Interviewer: The target is the HTH araC/xylS-type domain of MtrA, a transcriptional regulator from Neisseria gonorrhoeae.

Its sequence: KRLGHLIQKVIDKPEDEWNIDKMVAAANMSRAQLMRRFKSQVGLSPHAFVNHIRLQKGALLLKKTPDSVLEVALSVGFQSETHFGKAFKRQYHVSPGQYRKE

The starting antibody Fv: VH: QVQLVQSGAEVKKPGASVKVSCKGSGYIFTVMAIHWVRQAPGQRLEWIGEIHPFIRYTKYNQKFKGRVTLTVDISASTAYMELSSLRSEDTAVYYCARGILFDGFRLDIWGQGTLVTVSS VL: DVVMTQSPLSLPVTPGEPASISCRSSQSLLDDDGYTGLNWYLQKPGQSPQLLIYGASNRFSGVPDRFSGSGSGTDFTLKISRVEAEDVGVYYCMQTVQLPFTFGQGTKVEIK

A model of the two together, with the target as the first chain:
Amino acid sequence: KRLGHLIQKVIDKPEDEWNIDKMVAAANMSRAQLMRRFKSQVGLSPHAFVNHIRLQKGALLLKKTPDSVLEVALSVGFQSETHFGKAFKRQYHVSPGQYRKE
Amino acid sequence: QVQLVQSGAEVKKPGASVKVSCKGSGYIFTVMAIHWVRQAPGQRLEWIGEIHPFIRYTKYNQKFKGRVTLTVDISASTAYMELSSLRSEDTAVYYCARGILFDGFRLDIWGQGTLVTVSS
Amino acid sequence: DVVMTQSPLSLPVTPGEPASISCRSSQSLLDDDGYTGLNWYLQKPGQSPQLLIYGASNRFSGVPDRFSGSGSGTDFTLKISRVEAEDVGVYYCMQTVQLPFTFGQGTKVEIK
Repeated sequence: KRLGHLIQKVIDKPEDEWNIDKMVAAANMSRAQLMRRFKSQVGLSPHAFVNHIRLQKGALLLKKTPDSVLEVALSVGFQSETHFGKAFKRQYHVSPGQYRKE
Repeated sequence: QVQLVQSGAEVKKPGASVKVSCKGSGYIFTVMAIHWVRQAPGQRLEWIGEIHPFIRYTKYNQKFKGRVTLTVDISASTAYMELSSLRSEDTAVYYCARGILFDGFRLDIWGQGTLVTVSS
Repeated sequence: DVVMTQSPLSLPVTPGEPASISCRSSQSLLDDDGYTGLNWYLQKPGQSPQLLIYGASNRFSGVPDRFSGSGSGTDFTLKISRVEAEDVGVYYCMQTVQLPFTFGQGTKVEIK
């Protein structure tokens, strides 16, 4: 239940700064409990989950807006276009630019 | 618990279409990809394609060029694979599997499989 | 397409003995970020495939430590240190670097 609250907050605003302290506070559980519950129930670490959701939002923005790849990357919470592009390609098998054209 | 439950076996004639369903439960359906893989009798596993439910982004194995369509119904937490213009060589067990992307596209949870038989 | 070749295709074993399965790819499975896109699956008789190893050497949650994966580039190995009766089935390697994702032919492990 408390884990579900954190998950919903990340889905709603993945671009927020999701450090471990903020996630622990939002879930109202210990760090160890959070890491265990996330791994067992989601199958990803908390940070991997956040990046996954950020990439989903980035993909929507690439299709829905004329914003540059850099602008999209920063708006969803990545620190650079390069990091966003690498993670995006790993998740979707195409670059952000190619994804937009498809 | 996380599981994927598929629709039952189907018998089809050549030229027909089949639509196999895959219902996910125990996890947030929109945050993981659903992959489709088939296994013809005595053959290796063969990747058909994937769909990312939230953005409805698909990638297909070119071998199935124009014959396969992957869709989702997010409100039902269900993915669908439709294969058209069926041939006898499409007889196989069709699996859906959940894909975790950050650790090498691992297919960690598989459905029970759906036998599709194509015969005249 | 990346061609995945397994050997042997059939591997009869005596319980308690080790087993080793080879998988070779037609091109390197090392991506630009240093990740190796090679997974191993077991399909037990009458069941769906189940994940054993991902990223060449990472054991999936709940998989016994008698299973280990190794290798890099184009040559990979799955080892079972002491085969148990529940380990029978067909083992597949899978590459996840290039679409379409492709599997090896399978290695059937059975008790003799």

Designer: All structures here are computer models, and the effects on binding are predicted from them, not measured.

Interviewer: Numbering each chain sequentially, what happens with heavy-chain Y57F, F102D and F105R?

Designer: Computed binding goes down. Y57F removes the hydroxyl that hydrogen-bonds to target E102. The other mutations put charges where rings lie against target A48, N51 and H52, and against R90, Q91 and H93. The new pose is too uncertain to assign blame, and the start remains the running best.

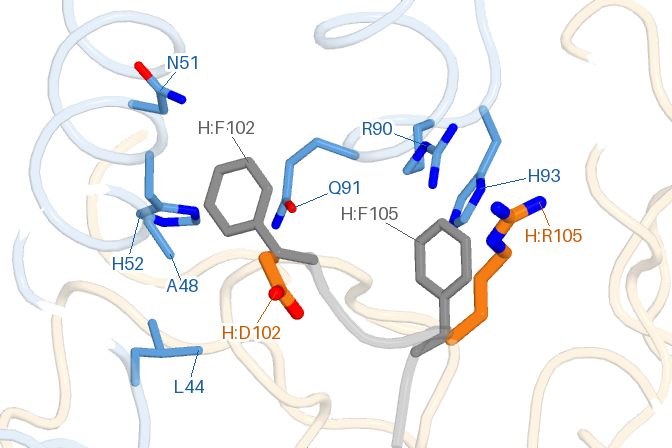
Heavy-chain F102D and F105R near target A48, H52, R90 and H93, with old side chains gray, new ones orange and target residues blue. Here and below, any dashes link polar atoms that lie close in one sampled model; the text counts only contacts that most of the models share.

Interviewer: What about heavy-chain V31L and F105R with light-chain D33N?

Designer: Computed binding holds level, so the start stays. The leucine keeps target F49 and trades packing on I53 for H52, while the arginine hydrogen-bonds to target H93. Neutralizing light-chain D33 removes salt bridges to target K86 and R90, so gains and losses may cancel.

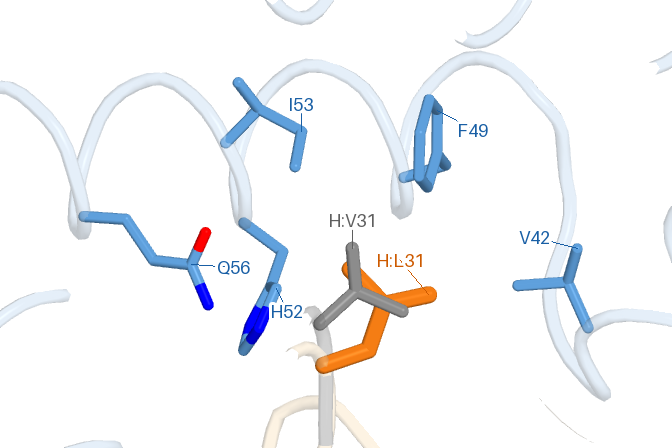
Heavy-chain V31L beside target F49, H52 and I53.

Interviewer: And heavy-chain H52S and L101E with light-chain F101S?

Designer: Computed binding falls. The original side chains cover target H52 and Q91 through H93. Two small serines and a carboxylate probably cover that surface poorly, though no dependable pose shows it.

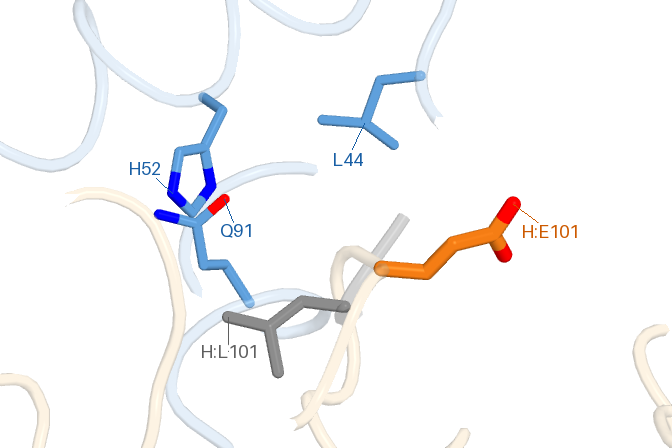
Heavy-chain L101E with target L44, H52 and Q91.

Interviewer: How do heavy-chain F102D, D103Y and F105R fare?

Designer: Computed binding goes up, making this the running best. Heavy-chain position 103 had no steady partner, but its tyrosine now lies against target R90 and hydrogen-bonds to it. The arginine bonds to target H93 and the backbone of R90 and Q91, which a phenyl ring cannot do. Those bonds may outweigh the packing lost with heavy-chain F102.

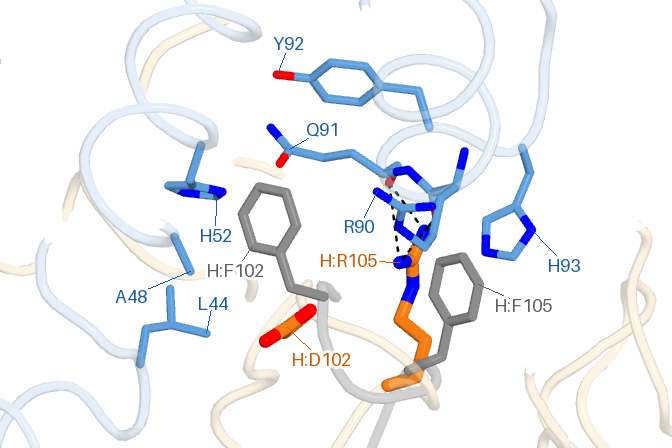
Heavy-chain F105R and F102D with target L44, R90, Q91 and H93.

Interviewer: From there, what do heavy-chain H52V and I100V do?

Designer: They send computed binding sharply down. The histidine rests on target Y92, and the isoleucine on target G43 and L44. Shorter valines may fail to reach either patch, but their placement is unreliable.

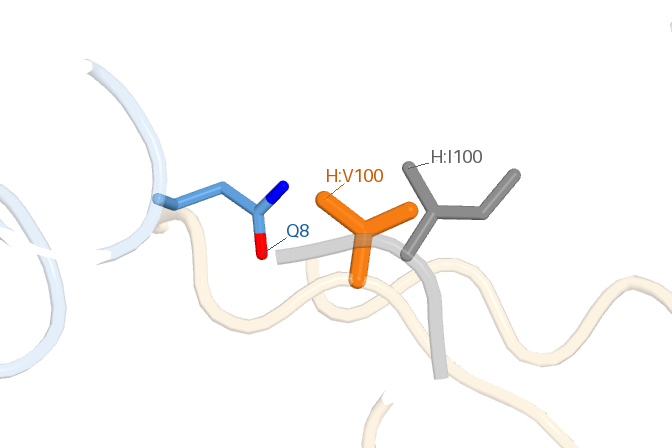
Heavy-chain I100V near target Q8, with the old binder laid onto the new pose.

Interviewer: What of heavy-chain H52F and D102F with light-chain L99S?

Designer: Computed binding drops steeply, with no trustworthy pose. H52F strips the polar atoms from a ring beside target Y92, and L99S shortens a side chain touching target H93. These seem likelier causes than D102F, which restores a starting residue.

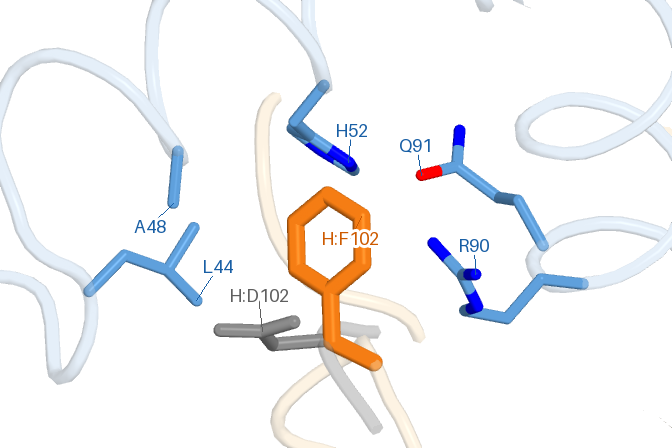
Heavy-chain D102F with target L44, A48 and H52.

Interviewer: Suppose the mutations are heavy-chain L101Q and R106E, plus light-chain L99Y.

Designer: Then computed binding goes down. The glutamine keeps target Q91 but loses H52, the glutamate finds no steady partner, and the tyrosine meets target H93 as leucine did. Elsewhere, heavy-chain I55 and Y57 lose packing on target L60 and Y92, which may contribute.

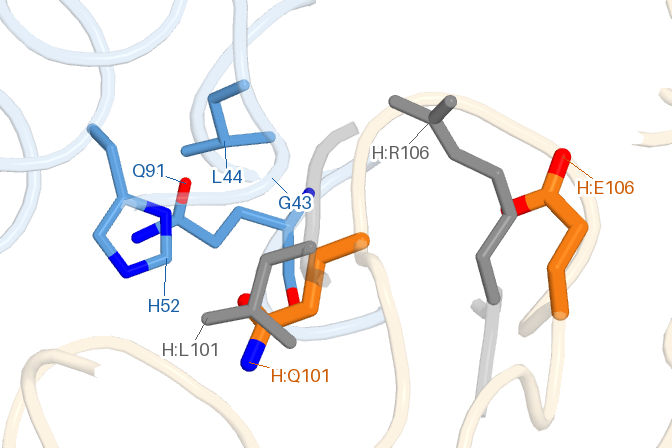
Heavy-chain L101Q and R106E with target G43, H52 and Q91.

Interviewer: How about heavy-chain V31F and D102F with light-chain S61Y?

Designer: Computed binding goes far down. The valine fits against target F49, and the serine grazes target K39. Bulky rings might crowd those sites, but the model cannot place this design with confidence.

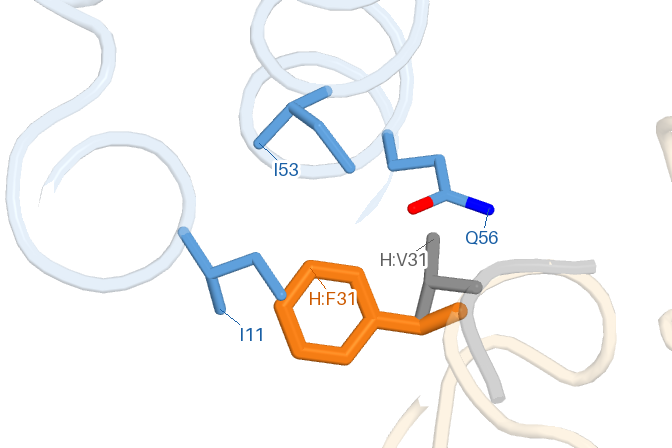
Heavy-chain V31F near target I11, I53 and Q56, with the old binder overlaid on the new pose.

Interviewer: What comes of heavy-chain V31P and K59I with light-chain Y35W?

Designer: Computed binding is essentially unchanged, and none is kept. The proline gives up packing on target F49, while its backbone bonds to Q56 as well as H52. The isoleucine gains packing on target Y92, perhaps compensating. Light-chain position 35 has no steady contact with either ring.

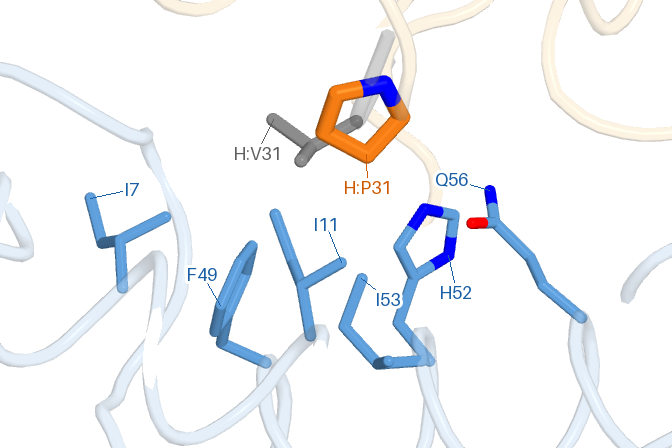
Heavy-chain V31P with target F49, H52 and Q56.

Interviewer: And heavy-chain V31L, Y103G and R106W?

Designer: Computed binding stays about the same, so the running best stands. The leucine adds packing on target H52, the glycine gives up the hold on target R90, and the tryptophan engages nothing consistently. Heavy-chain K59 regains a salt bridge to target E102, possibly helping offset the missing tyrosine.

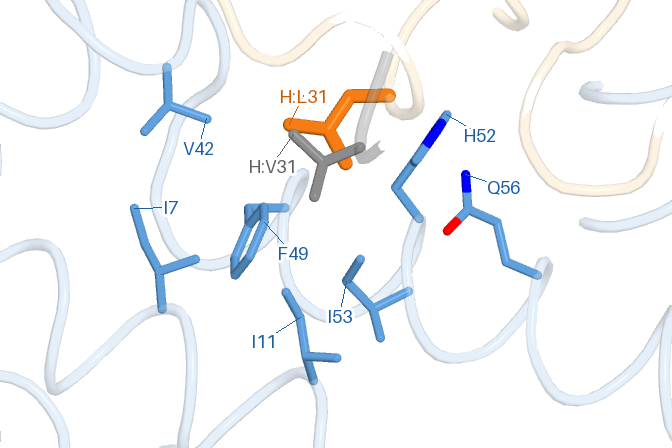
Heavy-chain V31L among target V42, F49, H52 and I53.

Interviewer: What happens with heavy-chain L101H and R105I?

Designer: Computed binding goes up a great deal, and both join the running best. The histidine packs against target Q91, as leucine did, and adds a hydrogen bond to its backbone. The isoleucine loses arginine's bonds and only brushes target R90 and H93, so local contacts hardly explain so large a gain. The antibody may seat better overall: heavy-chain R98 now bonds to the backbone of target V42, and light-chain S61 to target K39.

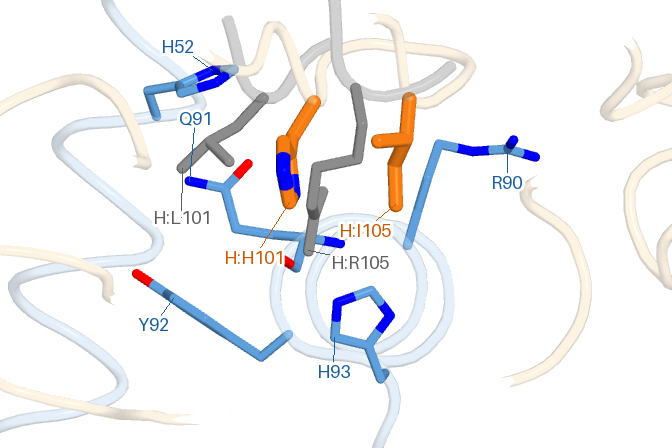
Heavy-chain L101H and R105I with target R90, Q91 and H93.

Interviewer: On that design, what do heavy-chain M32F, H52V and Y103P give?

Designer: A large fall in computed binding. The phenylalanine keeps target L44 and adds H52, but the valine loses target Q91 and Y92, and the proline has no lasting contact. Hydrogen bonds to target Q56 and H93 also vanish, suggesting the disturbance spreads.

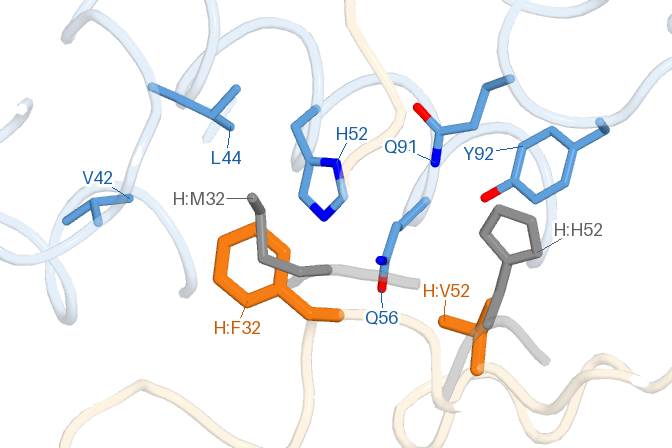
Heavy-chain M32F and H52V with target L44, H52, Q91 and Y92.

Interviewer: What about heavy-chain H52Q and Y57W with light-chain S61Y?

Designer: Computed binding declines, although the glutamine hydrogen-bonds to target Q91 and the tryptophan to the backbone of target Y92. The cost may lie in lost polar pairings: heavy-chain position 57 no longer bonds to target E102, nor light-chain position 61 to target K39, and light-chain D33 loses its salt bridge to target K86.

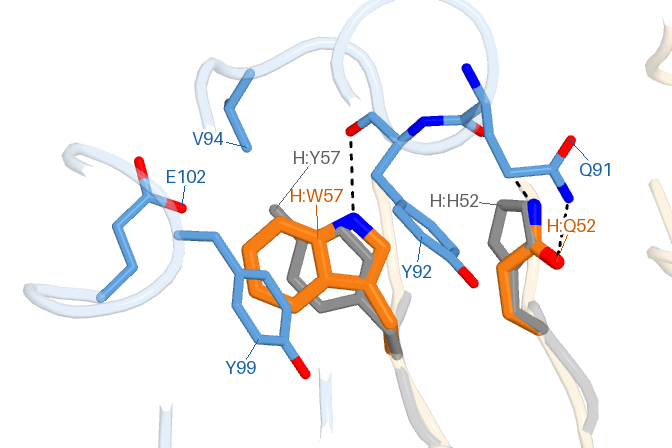
Heavy-chain Y57W and H52Q with target Q91, Y92, Y99 and E102.

Interviewer: And heavy-chain V31Q, F54A and I105T?

Designer: Computed binding plunges. The valine sits against target F49, H52 and I53, and the phenylalanine against target Q56 and L60. Making one polar and truncating the other plausibly sacrifices nonpolar packing, though the resulting pose is uncertain.

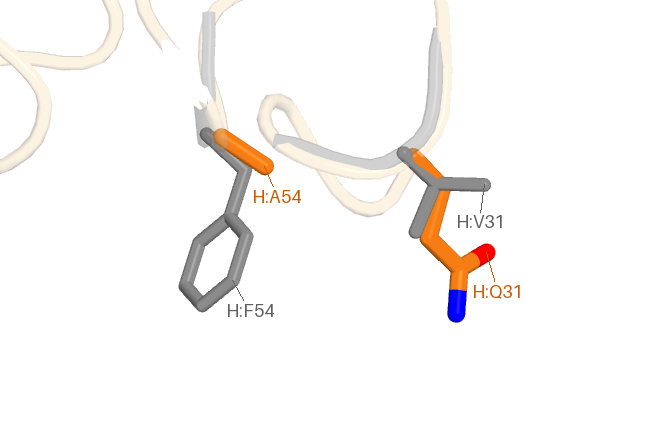
Heavy-chain V31Q and F54A, with the old binder laid onto the new pose and no target residue near enough to draw.

Interviewer: How do heavy-chain V31L, H101N and Y103G turn out?

Designer: Up goes computed binding, and this becomes the running best. The longer leucine reaches target L44, keeping F49 and H52 but releasing I53. The asparagine's amide bonds to target Q91 and the backbone of R90, while the glycine replaces a tyrosine that only skimmed R90. V31L and Y103G also appear in a design with level computed binding, so context seems to matter.

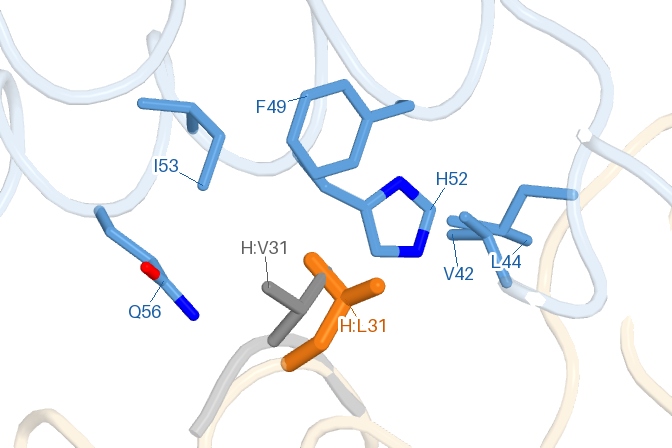
Heavy-chain V31L with target L44, F49, H52 and I53.

Interviewer: From there, what about heavy-chain L31V and N101L with light-chain D33N?

Designer: Computed binding scarcely moves, and the running best holds. The valine loses target L44, the leucine replaces hydrogen bonds with packing on target R90 and Q91, and light-chain N33 hydrogen-bonds to R90 in place of a salt bridge. These sites appear to accept more than one chemistry.

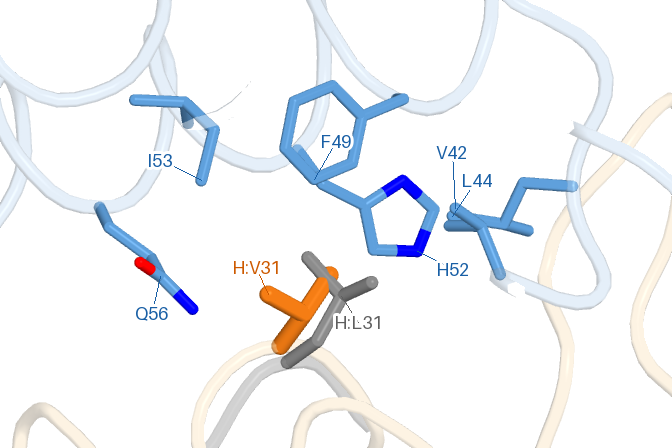
Heavy-chain L31V with target L44, F49 and H52.

Interviewer: What follows from heavy-chain F54I and R98F with light-chain F101S?

Designer: Computed binding goes down heavily. The isoleucine keeps target Q56 but misses L60, and the serine loses target H93, suggesting that the original rings supply needed reach. Heavy-chain position 98 goes from grazing target V42 and G43 to no steady contact.

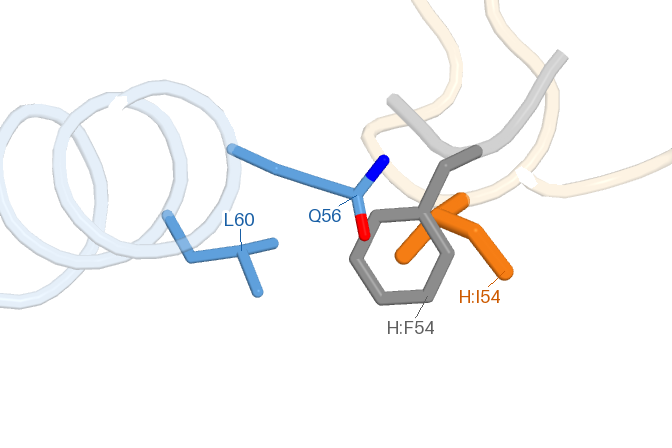
Heavy-chain F54I with target Q56 and L60.

Interviewer: And heavy-chain M32S and I55W with light-chain D33W?

Designer: Computed binding sinks a long way. The methionine covers target G43 and L44, the isoleucine nestles among target A59, L60, Y92 and Y99, and the aspartate pairs with target R90. Lost packing, crowding and lost charge could each contribute, but there is no reliable pose to judge by.

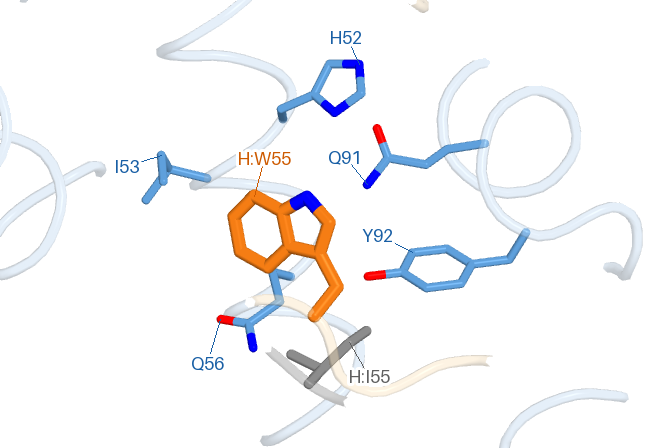
Heavy-chain I55W near target H52, Q56 and Y92, with the old binder superposed on the new pose.

Interviewer: Which design ranks highest overall?

Designer: The one carrying heavy-chain V31L, L101N, F102D, D103G and F105I relative to the start. Its computed binding is far higher, and its interface is confidently modelled.

Its sequence: VH: QVQLVQSGAEVKKPGASVKVSCKGSGYIFTLMAIHWVRQAPGQRLEWIGEIHPFIRYTKYNQKFKGRVTLTVDISASTAYMELSSLRSEDTAVYYCARGINDGGIRLDIWGQGTLVTVSS VL: DVVMTQSPLSLPVTPGEPASISCRSSQSLLDDDGYTGLNWYLQKPGQSPQLLIYGASNRFSGVPDRFSGSGSGTDFTLKISRVEAEDVGVYYCMQTVQLPFTFGQGTKVEIK

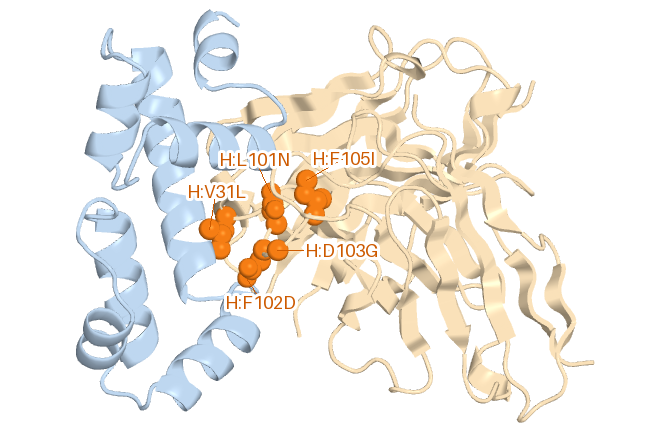
The whole final complex, with the target pale blue, the binder pale orange and side chains that differ from the start as orange spheres.

Interviewer: What does this target want from a binder?

Designer: The predictions favor nonpolar packing along its helices and adjoining loop. On the heavy chain, that means leucine or valine at 31 against target F49, methionine at 32 against L44, phenylalanine at 54 against Q56 and L60, and isoleucine at 55 between L60 and Y92.

Around that core, they favor well-placed polar groups. Heavy-chain H52 and N101 bond to target Q91, though leucine also appears tolerated at 101. Heavy-chain Y57 bonds to target E102, heavy-chain D102 pairs with target K39 and S45, and light-chain D33 meets target R90. Target H93 takes a hydrogen bond from heavy-chain E50 and packing from light-chain L99 and F101. Heavy-chain positions 103 and 105 seem to need no firm contact.

The predictions argue against replacing heavy-chain H52 or Y57, or shrinking heavy-chain F54 or light-chain F101. Computed binding goes down in every design that does so, although those mutations always come with others, so each one's share remains an inference.